Student: The target is an AraC family transcriptional regulator from Mangrovactinospora gilvigrisea, possibly just one domain of it.

Target sequence: MRTGIVFDALLVSRGIGVCLIEALGESASGPVVFSNLAATAAFLLPAGTFVRGGELPLVGRCAGAGGSVRIPSPLGRGRMEVRWAVRPAAPDHLHSPERLWSAYPAALDIALAGLPPGEADEAREAVLHQVGLLTFH

Starting binder sequence: MKVIVNDDYEATLDAVDETATIEVPGGPTIRATLRKLPGTSVRIADVEVTYPDGLTNEIRDILPHETIRLFDFDGNEIEIRIEN

Predicted structure:
Amino acid sequence: MRTGIVFDALLVSRGIGVCLIEALGESASGPVVFSNLAATAAFLLPAGTFVRGGELPLVGRCAGAGGSVRIPSPLGRGRMEVRWAVRPAAPDHLHSPERLWSAYPAALDIALAGLPPGEADEAREAVLHQVGLLTFH
Amino acid sequence: MKVIVNDDYEATLDAVDETATIEVPGGPTIRATLRKLPGTSVRIADVEVTYPDGLTNEIRDILPHETIRLFDFDGNEIEIRIEN
Repeated sequence: MRTGIVFDALLVSRGIGVCLIEALGESASGPVVFSNLAATAAFLLPAGTFVRGGELPLVGRCAGAGGSVRIPSPLGRGRMEVRWAVRPAAPDHLHSPERLWSAYPAALDIALAGLPPGEADEAREAVLHQVGLLTFH
Repeated sequence: MKVIVNDDYEATLDAVDETATIEVPGGPTIRATLRKLPGTSVRIADVEVTYPDGLTNEIRDILPHETIRLFDFDGNEIEIRIEN
């Protein structure tokens, strides 16, 4: 499905995606799609959330206008490729950008826990700086 | 850095921007590239998986000691493991 029309998407590695679901907790029930072929998680957001798409280190890909993301088909096509990790509660139920971004630092801390502390701090600072540039430009 | 596929096939990457190709007989081709996370000393990997039908997917920014699990079109698991 094309992004920028019905919804936008944040695509992260599945590992980071699991961490982000955990960090969001019960208050963040927006739709999440897992890809088996790409090992990614896509968080569905309102169309226009990303002014422009782009790649972010360890964050993944911001899919806006001109982008695309695979979502599960009711006809069974592509079921091996993608599935709902979190089903939409309603047709227009999407993640809140503000809640998603506020949970991201905690998710990143979980994802980086396996690195030596110095490297984890270095990676964390670099990633959050890039995320800040996208969300405030 | 070592890239290990299904515990049977491996390649070693020593230099930034070094690329290696791992072919799984009857399965996908994995092309791995050693990178650094921009602005840091942290080593990461990018992996391009090409399935027998030509479908290519890229998995970026894989951390050391991360395990990636994919499934082919027949439902067989493909495990890619990164070790420093």

All structures and binding effects here are computed, and none is measured. What does R69->Y do in the binder?

Tutor: R69, on a strand, only grazes the target's R14 and A39. The swap is predicted to be tolerated. Tyrosine is similarly marginal, brushing target R14 and N36, so this side chain probably contributes little. The starting design stays as the reference.

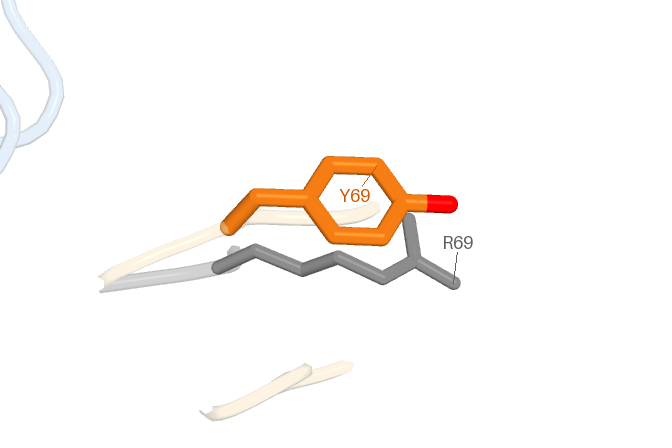
R69->Y, with no target residue near enough to draw; in close-ups the old side chain is gray, the new one orange and target residues blue. Each close-up shows one of several predicted models, with close polar atoms joined by dashes; the text counts only contacts that most of the models share.

Student: What about the binder's L37->F?

Tutor: This loop leucine rests against target P57, L58 and A123. Computed binding goes down sharply, and no reliable binding arrangement emerges. A rigid aromatic ring may not fit where leucine does.

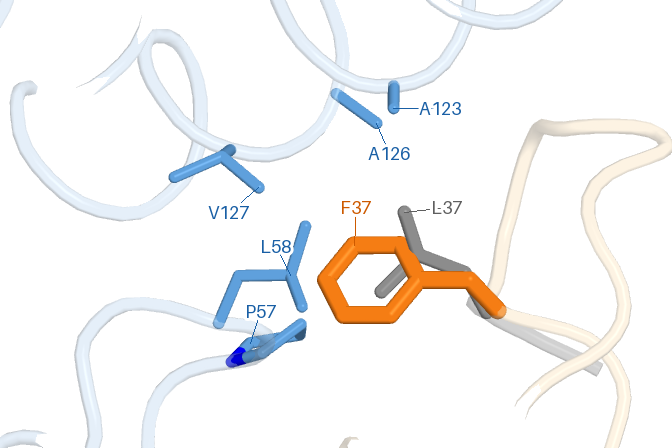
L37->F, laid onto the earlier design's pose, with target P57, L58, A123, A126 and V127.

Student: And R69->Y/D74->E?

Tutor: Besides R69's faint contacts, the binder's loop residue D74 skims target M80. Computed binding is essentially unchanged. Y69 stays peripheral and E74 finds no lasting partner, so the pair is not kept.

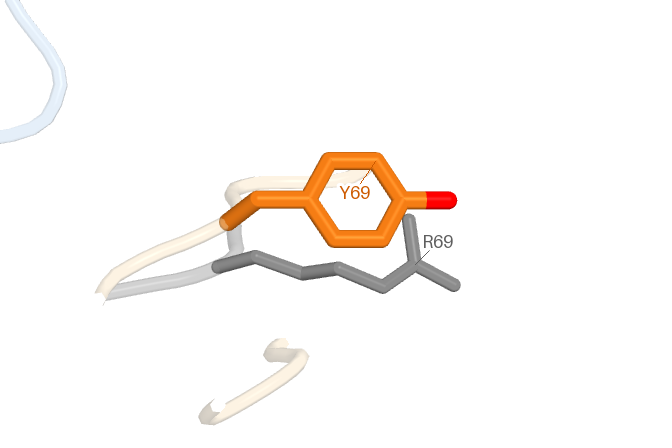
R69->Y, with no target residue close enough to be shown.

Student: How does F71->L fare?

Tutor: The binder's F71, on a strand, lightly touches target N36 and L37. This candidate is predicted to be tolerated, without displacing the reference. Leucine brushes the same residues and M80, suggesting that the ring is dispensable.

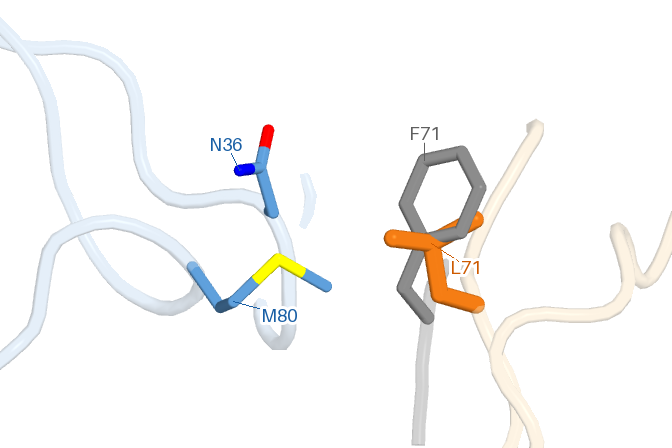
F71->L beside target N36 and M80.

Student: What happens with E66->H?

Tutor: E66 lies on the same binder strand and just reaches target S13. The swap is predicted to stabilize the complex. Histidine sits against A111 in a target helix and hydrogen-bonds to its backbone. Its ring can both cover a small nonpolar side chain and donate a hydrogen bond, which may explain the gain. This becomes the reference.

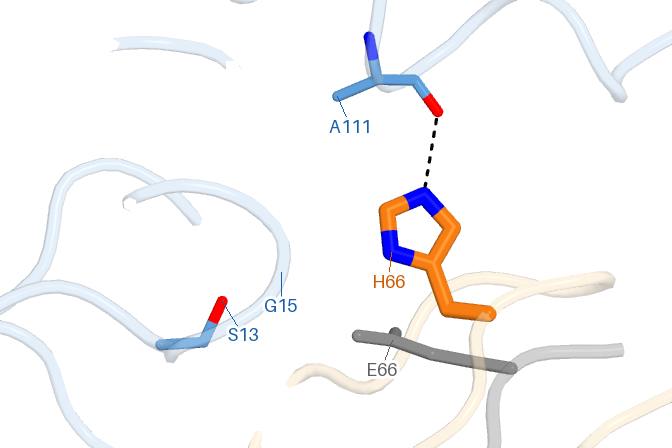
E66->H with target S13, G15 and A111.

Student: What does L63->A do?

Tutor: L63 extends from a binder loop onto target L58, A111 and L112. Alanine is predicted to be severely damaging, and the binder cannot be placed with any certainty. A methyl group probably leaves too much of this hydrophobic patch uncovered.

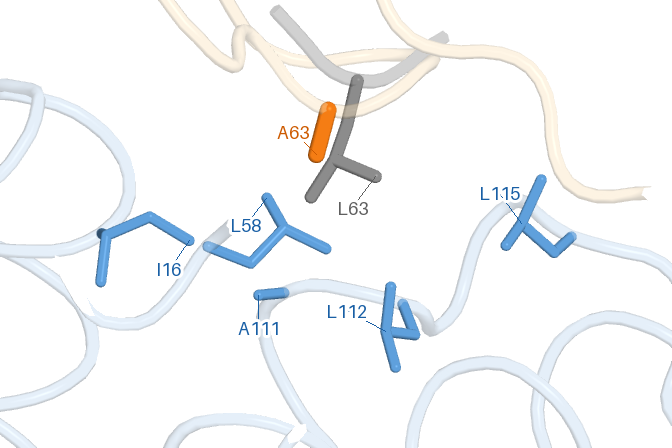
L63->A with target I16, L58, A111, L112 and L115.

Student: And its neighbor, P64->Y?

Tutor: The proline leans on target L115. Computed binding goes down, although tyrosine keeps that contact, reaches P116 and E119, and hydrogen-bonds to E119. Meanwhile, binder L63 loses target A111, and binder N57 loses its bond to the target's L37 backbone. Proline's rigidity may hold the loop in a useful shape.

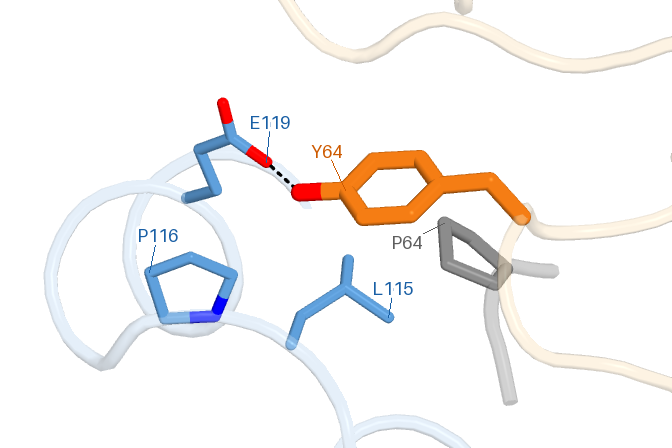
P64->Y with target L115, P116 and E119.

Student: What about L63->W?

Tutor: The reference still has leucine against target L58, A111 and L112. Tryptophan is predicted to be highly advantageous. It gives up L58 but spans target I16, L108, A111 and L112, and its broad ring system probably fills this hydrophobic site more completely. The binder also shifts: its P38, T40 and V42 gain contacts with target L58, A123 and L115 respectively, while its L37 leaves P57 and A123. This candidate is the new reference.

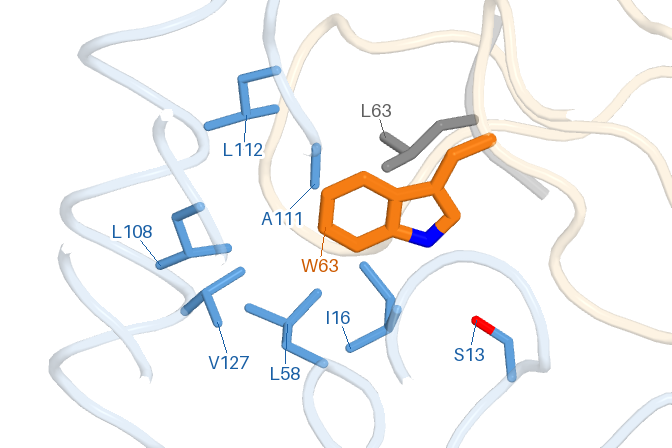
L63->W with target S13, I16, L58, L108, A111, L112 and V127.

Student: How does N57->M/R69->D turn out?

Tutor: Both are binder strand positions. N57 touches target L37 and hydrogen-bonds to its backbone, while R69 bonds through its own backbone to target R14. Computed binding holds about level, so the reference stands. Methionine keeps the L37 contact without the bond, but binder E58 gains a backbone-to-backbone bond there, perhaps compensating. D69 retains the R14 bond, which needs no particular side chain.

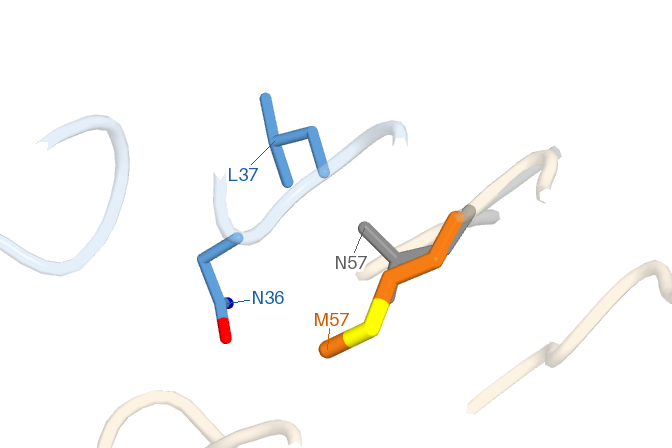
N57->M beside target N36 and L37.

Student: And V42->K/P64->L?

Tutor: Binder V42 nestles against target L115 and E119, and P64 also meets L115. The pair is predicted to destabilize the complex greatly, leaving no trustworthy pose. Lysine may disturb the nonpolar contact, or losing proline may loosen the loop, but their effects cannot be separated.

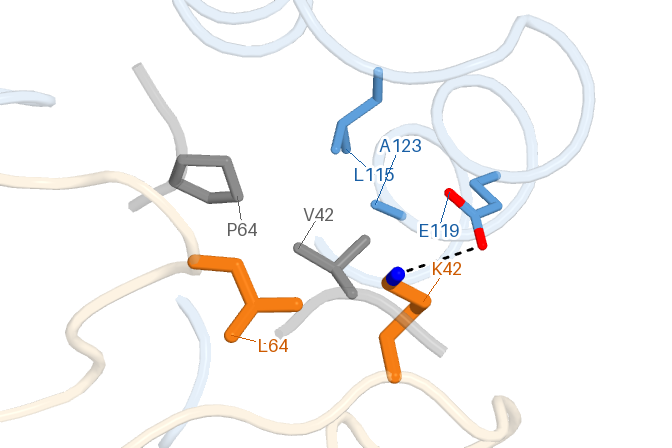
V42->K/P64->L with target L115, E119 and A123.

Student: What about V42->Y alone?

Tutor: This replaces the same loop valine by target L115 and E119. Computed binding falls steeply, and the model settles on no dependable placement. The space may suit only a compact side chain, which would also fit the lysine candidate.

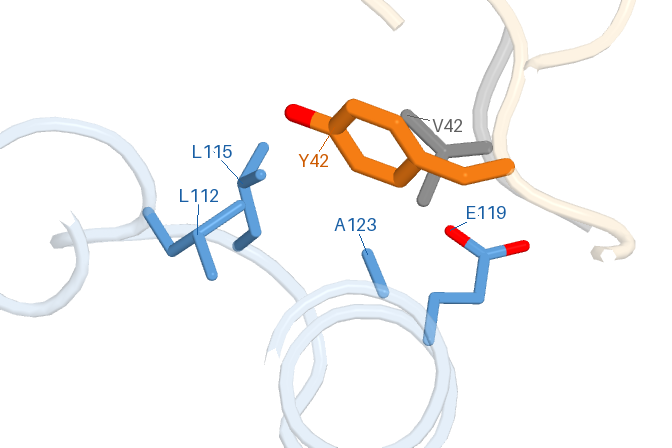
V42->Y with target L112, L115, E119 and A123.

Student: What does N57->L do?

Tutor: The asparagine contacts target L37 and bonds to its backbone. Leucine is predicted to be very damaging. It still touches that residue but cannot make the bond, and binder R69 loses its backbone bond to target R14. Since methionine is tolerated alongside R69->D, lost polarity is unlikely to be the whole explanation. Leucine's branched shape may fit less well.

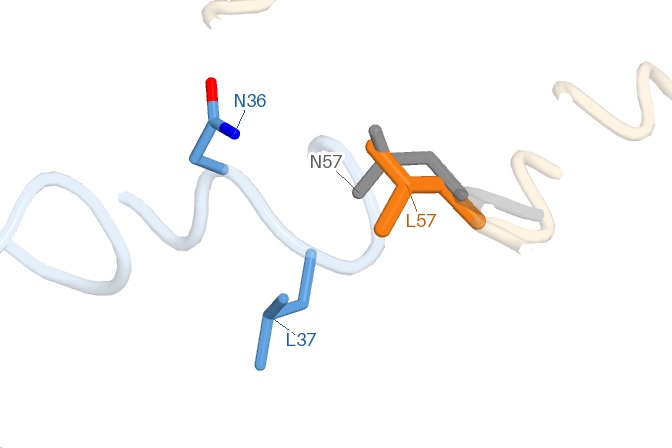
N57->L beside target N36 and L37.

Student: And I59->V/F73->D?

Tutor: I59, on a binder strand, touches target A39, while the loop residue F73 has no persistent partner. Together the swaps are predicted to stabilize the complex. Valine meets target A38 and A39, and aspartate hydrogen-bonds to the backbone of target R79. Binder Y51, L55 and T56 also engage R79, though R69's bond to R14 is lost. Gathering around R79 plausibly helps, but neither swap can be credited alone. Both enter the reference.

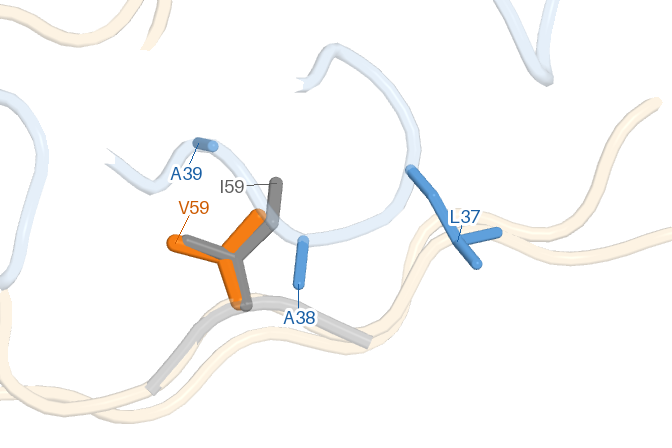
I59->V with target L37, A38 and A39.

Student: How does H65->R fare?

Tutor: The binder's H65 lies against G114 in a target loop. Computed binding hardly moves. Arginine keeps that contact and bonds to the target's A113 backbone, while binder N57 loses a bond to the R79 backbone. These changes may offset each other, and histidine stays.

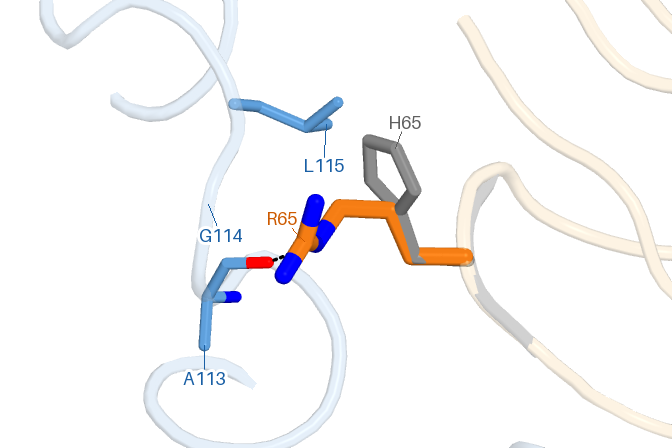
H65->R with target A113, G114 and L115.

Student: What happens with W63->F?

Tutor: In the current reference, the tryptophan contacts target I16, L108, A111, L112 and V127. Computed binding drops heavily. Phenylalanine reaches only I16 and L112 among them, so being aromatic seems insufficient without tryptophan's size.

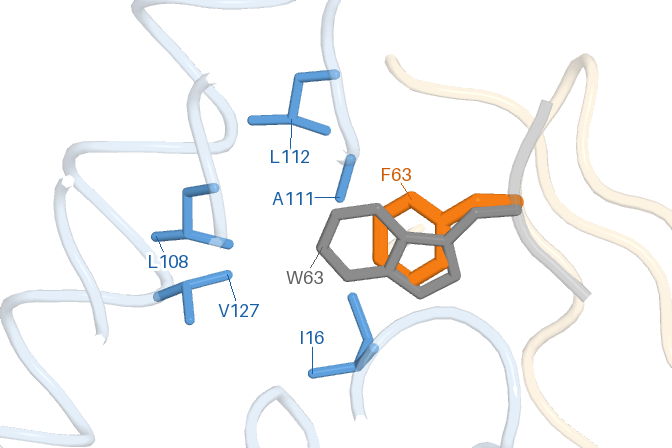
W63->F with target I16, L108, A111, L112 and V127.

Student: And L70->I?

Tutor: This binder strand leucine rests on target N36 and A39. Isoleucine is predicted to be tolerated. It only skims both, while binder F71 gains contact with N36, so a snug fit at 70 appears unnecessary. The reference keeps leucine.

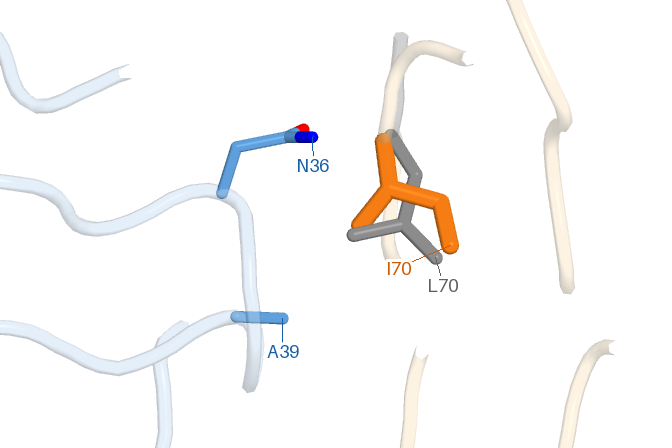
L70->I beside target N36 and A39.

Student: What about W63->P?

Tutor: That removes the ring lying among target I16, L108, A111, L112 and V127. The swap is predicted to destabilize the complex severely. Proline touches only target L58, and the binder's P38, T40 and V42 lose the contacts that came with tryptophan. Proline is probably too small for the site and may also distort the loop.

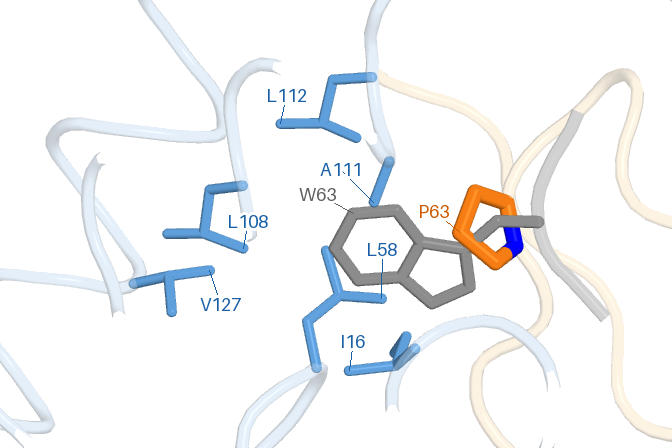
W63->P with target I16, L58, L108, A111, L112 and V127.

Student: And L55->S/I68->V?

Tutor: These binder strand residues each lie against a target arginine, L55 against R79 and I68 against R14. Computed binding goes down a long way. Serine has no stable contact, valine merely grazes target A39, and binder Y51, T56 and N57 lose their interactions with R79. Longer nonpolar side chains may be needed to cover the arginines' carbon stems, though either swap could be responsible. The reference is unchanged.

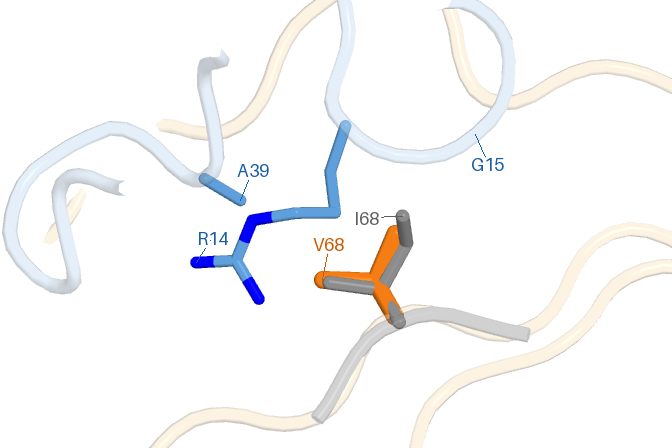
I68->V with target R14, G15 and A39.

Student: Which design is best overall?

Tutor: The one carrying I59->V/L63->W/E66->H/F73->D. Its computed binding is far above that of the starting design, and its interface is predicted with confidence.

Final binder sequence: MKVIVNDDYEATLDAVDETATIEVPGGPTIRATLRKLPGTSVRIADVEVTYPDGLTNEVRDIWPHHTIRLFDDDGNEIEIRIEN

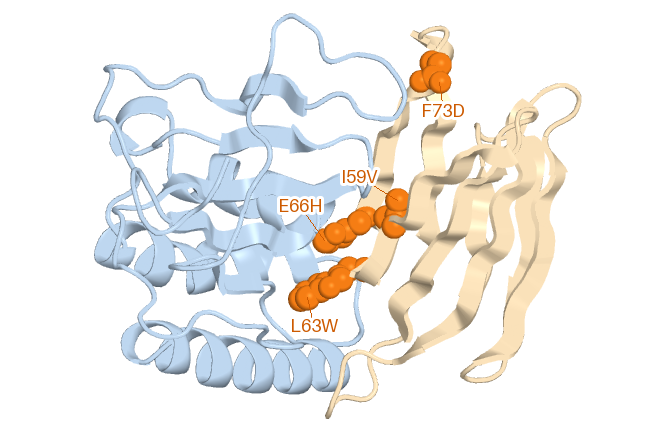
The whole final complex, with the target pale blue, the binder pale orange and side chains that differ from the start as orange spheres.

Student: So what does this target want from a binder?

Tutor: Above all, the predictions favor a large hydrophobic anchor at binder position 63, with tryptophan filling the site formed by target I16, L108, A111, L112 and V127. Beside it, they favor histidine at 66, bonding to the A111 backbone, and proline at 64 against L115.

On the binder's other contacting loop, they favor leucine at 37 against target L58 and compact valine at 42 against L115 and E119. Binder S41 also hydrogen-bonds to target E122 in the model, though no swap tests it.

Along the binder's strands, they favor keeping N57, which bonds to the backbone of target N36, L37 and R79, and keeping nonpolar L55 and I68 against target R79 and R14. Valine at 59 and aspartate at 73 are favored as a pair, meeting target A38 and A39 and the R79 backbone respectively. Binder positions 65, 69, 70, 71 and 74 accept the swaps tried with no predicted gain.

The predictions argue against a smaller side chain at 63, aromatic rings at 37, 42 or 64, leucine at 57, and shortening 55 and 68 together. An added hydrogen bond does not guarantee better computed binding, especially when contacts elsewhere are lost.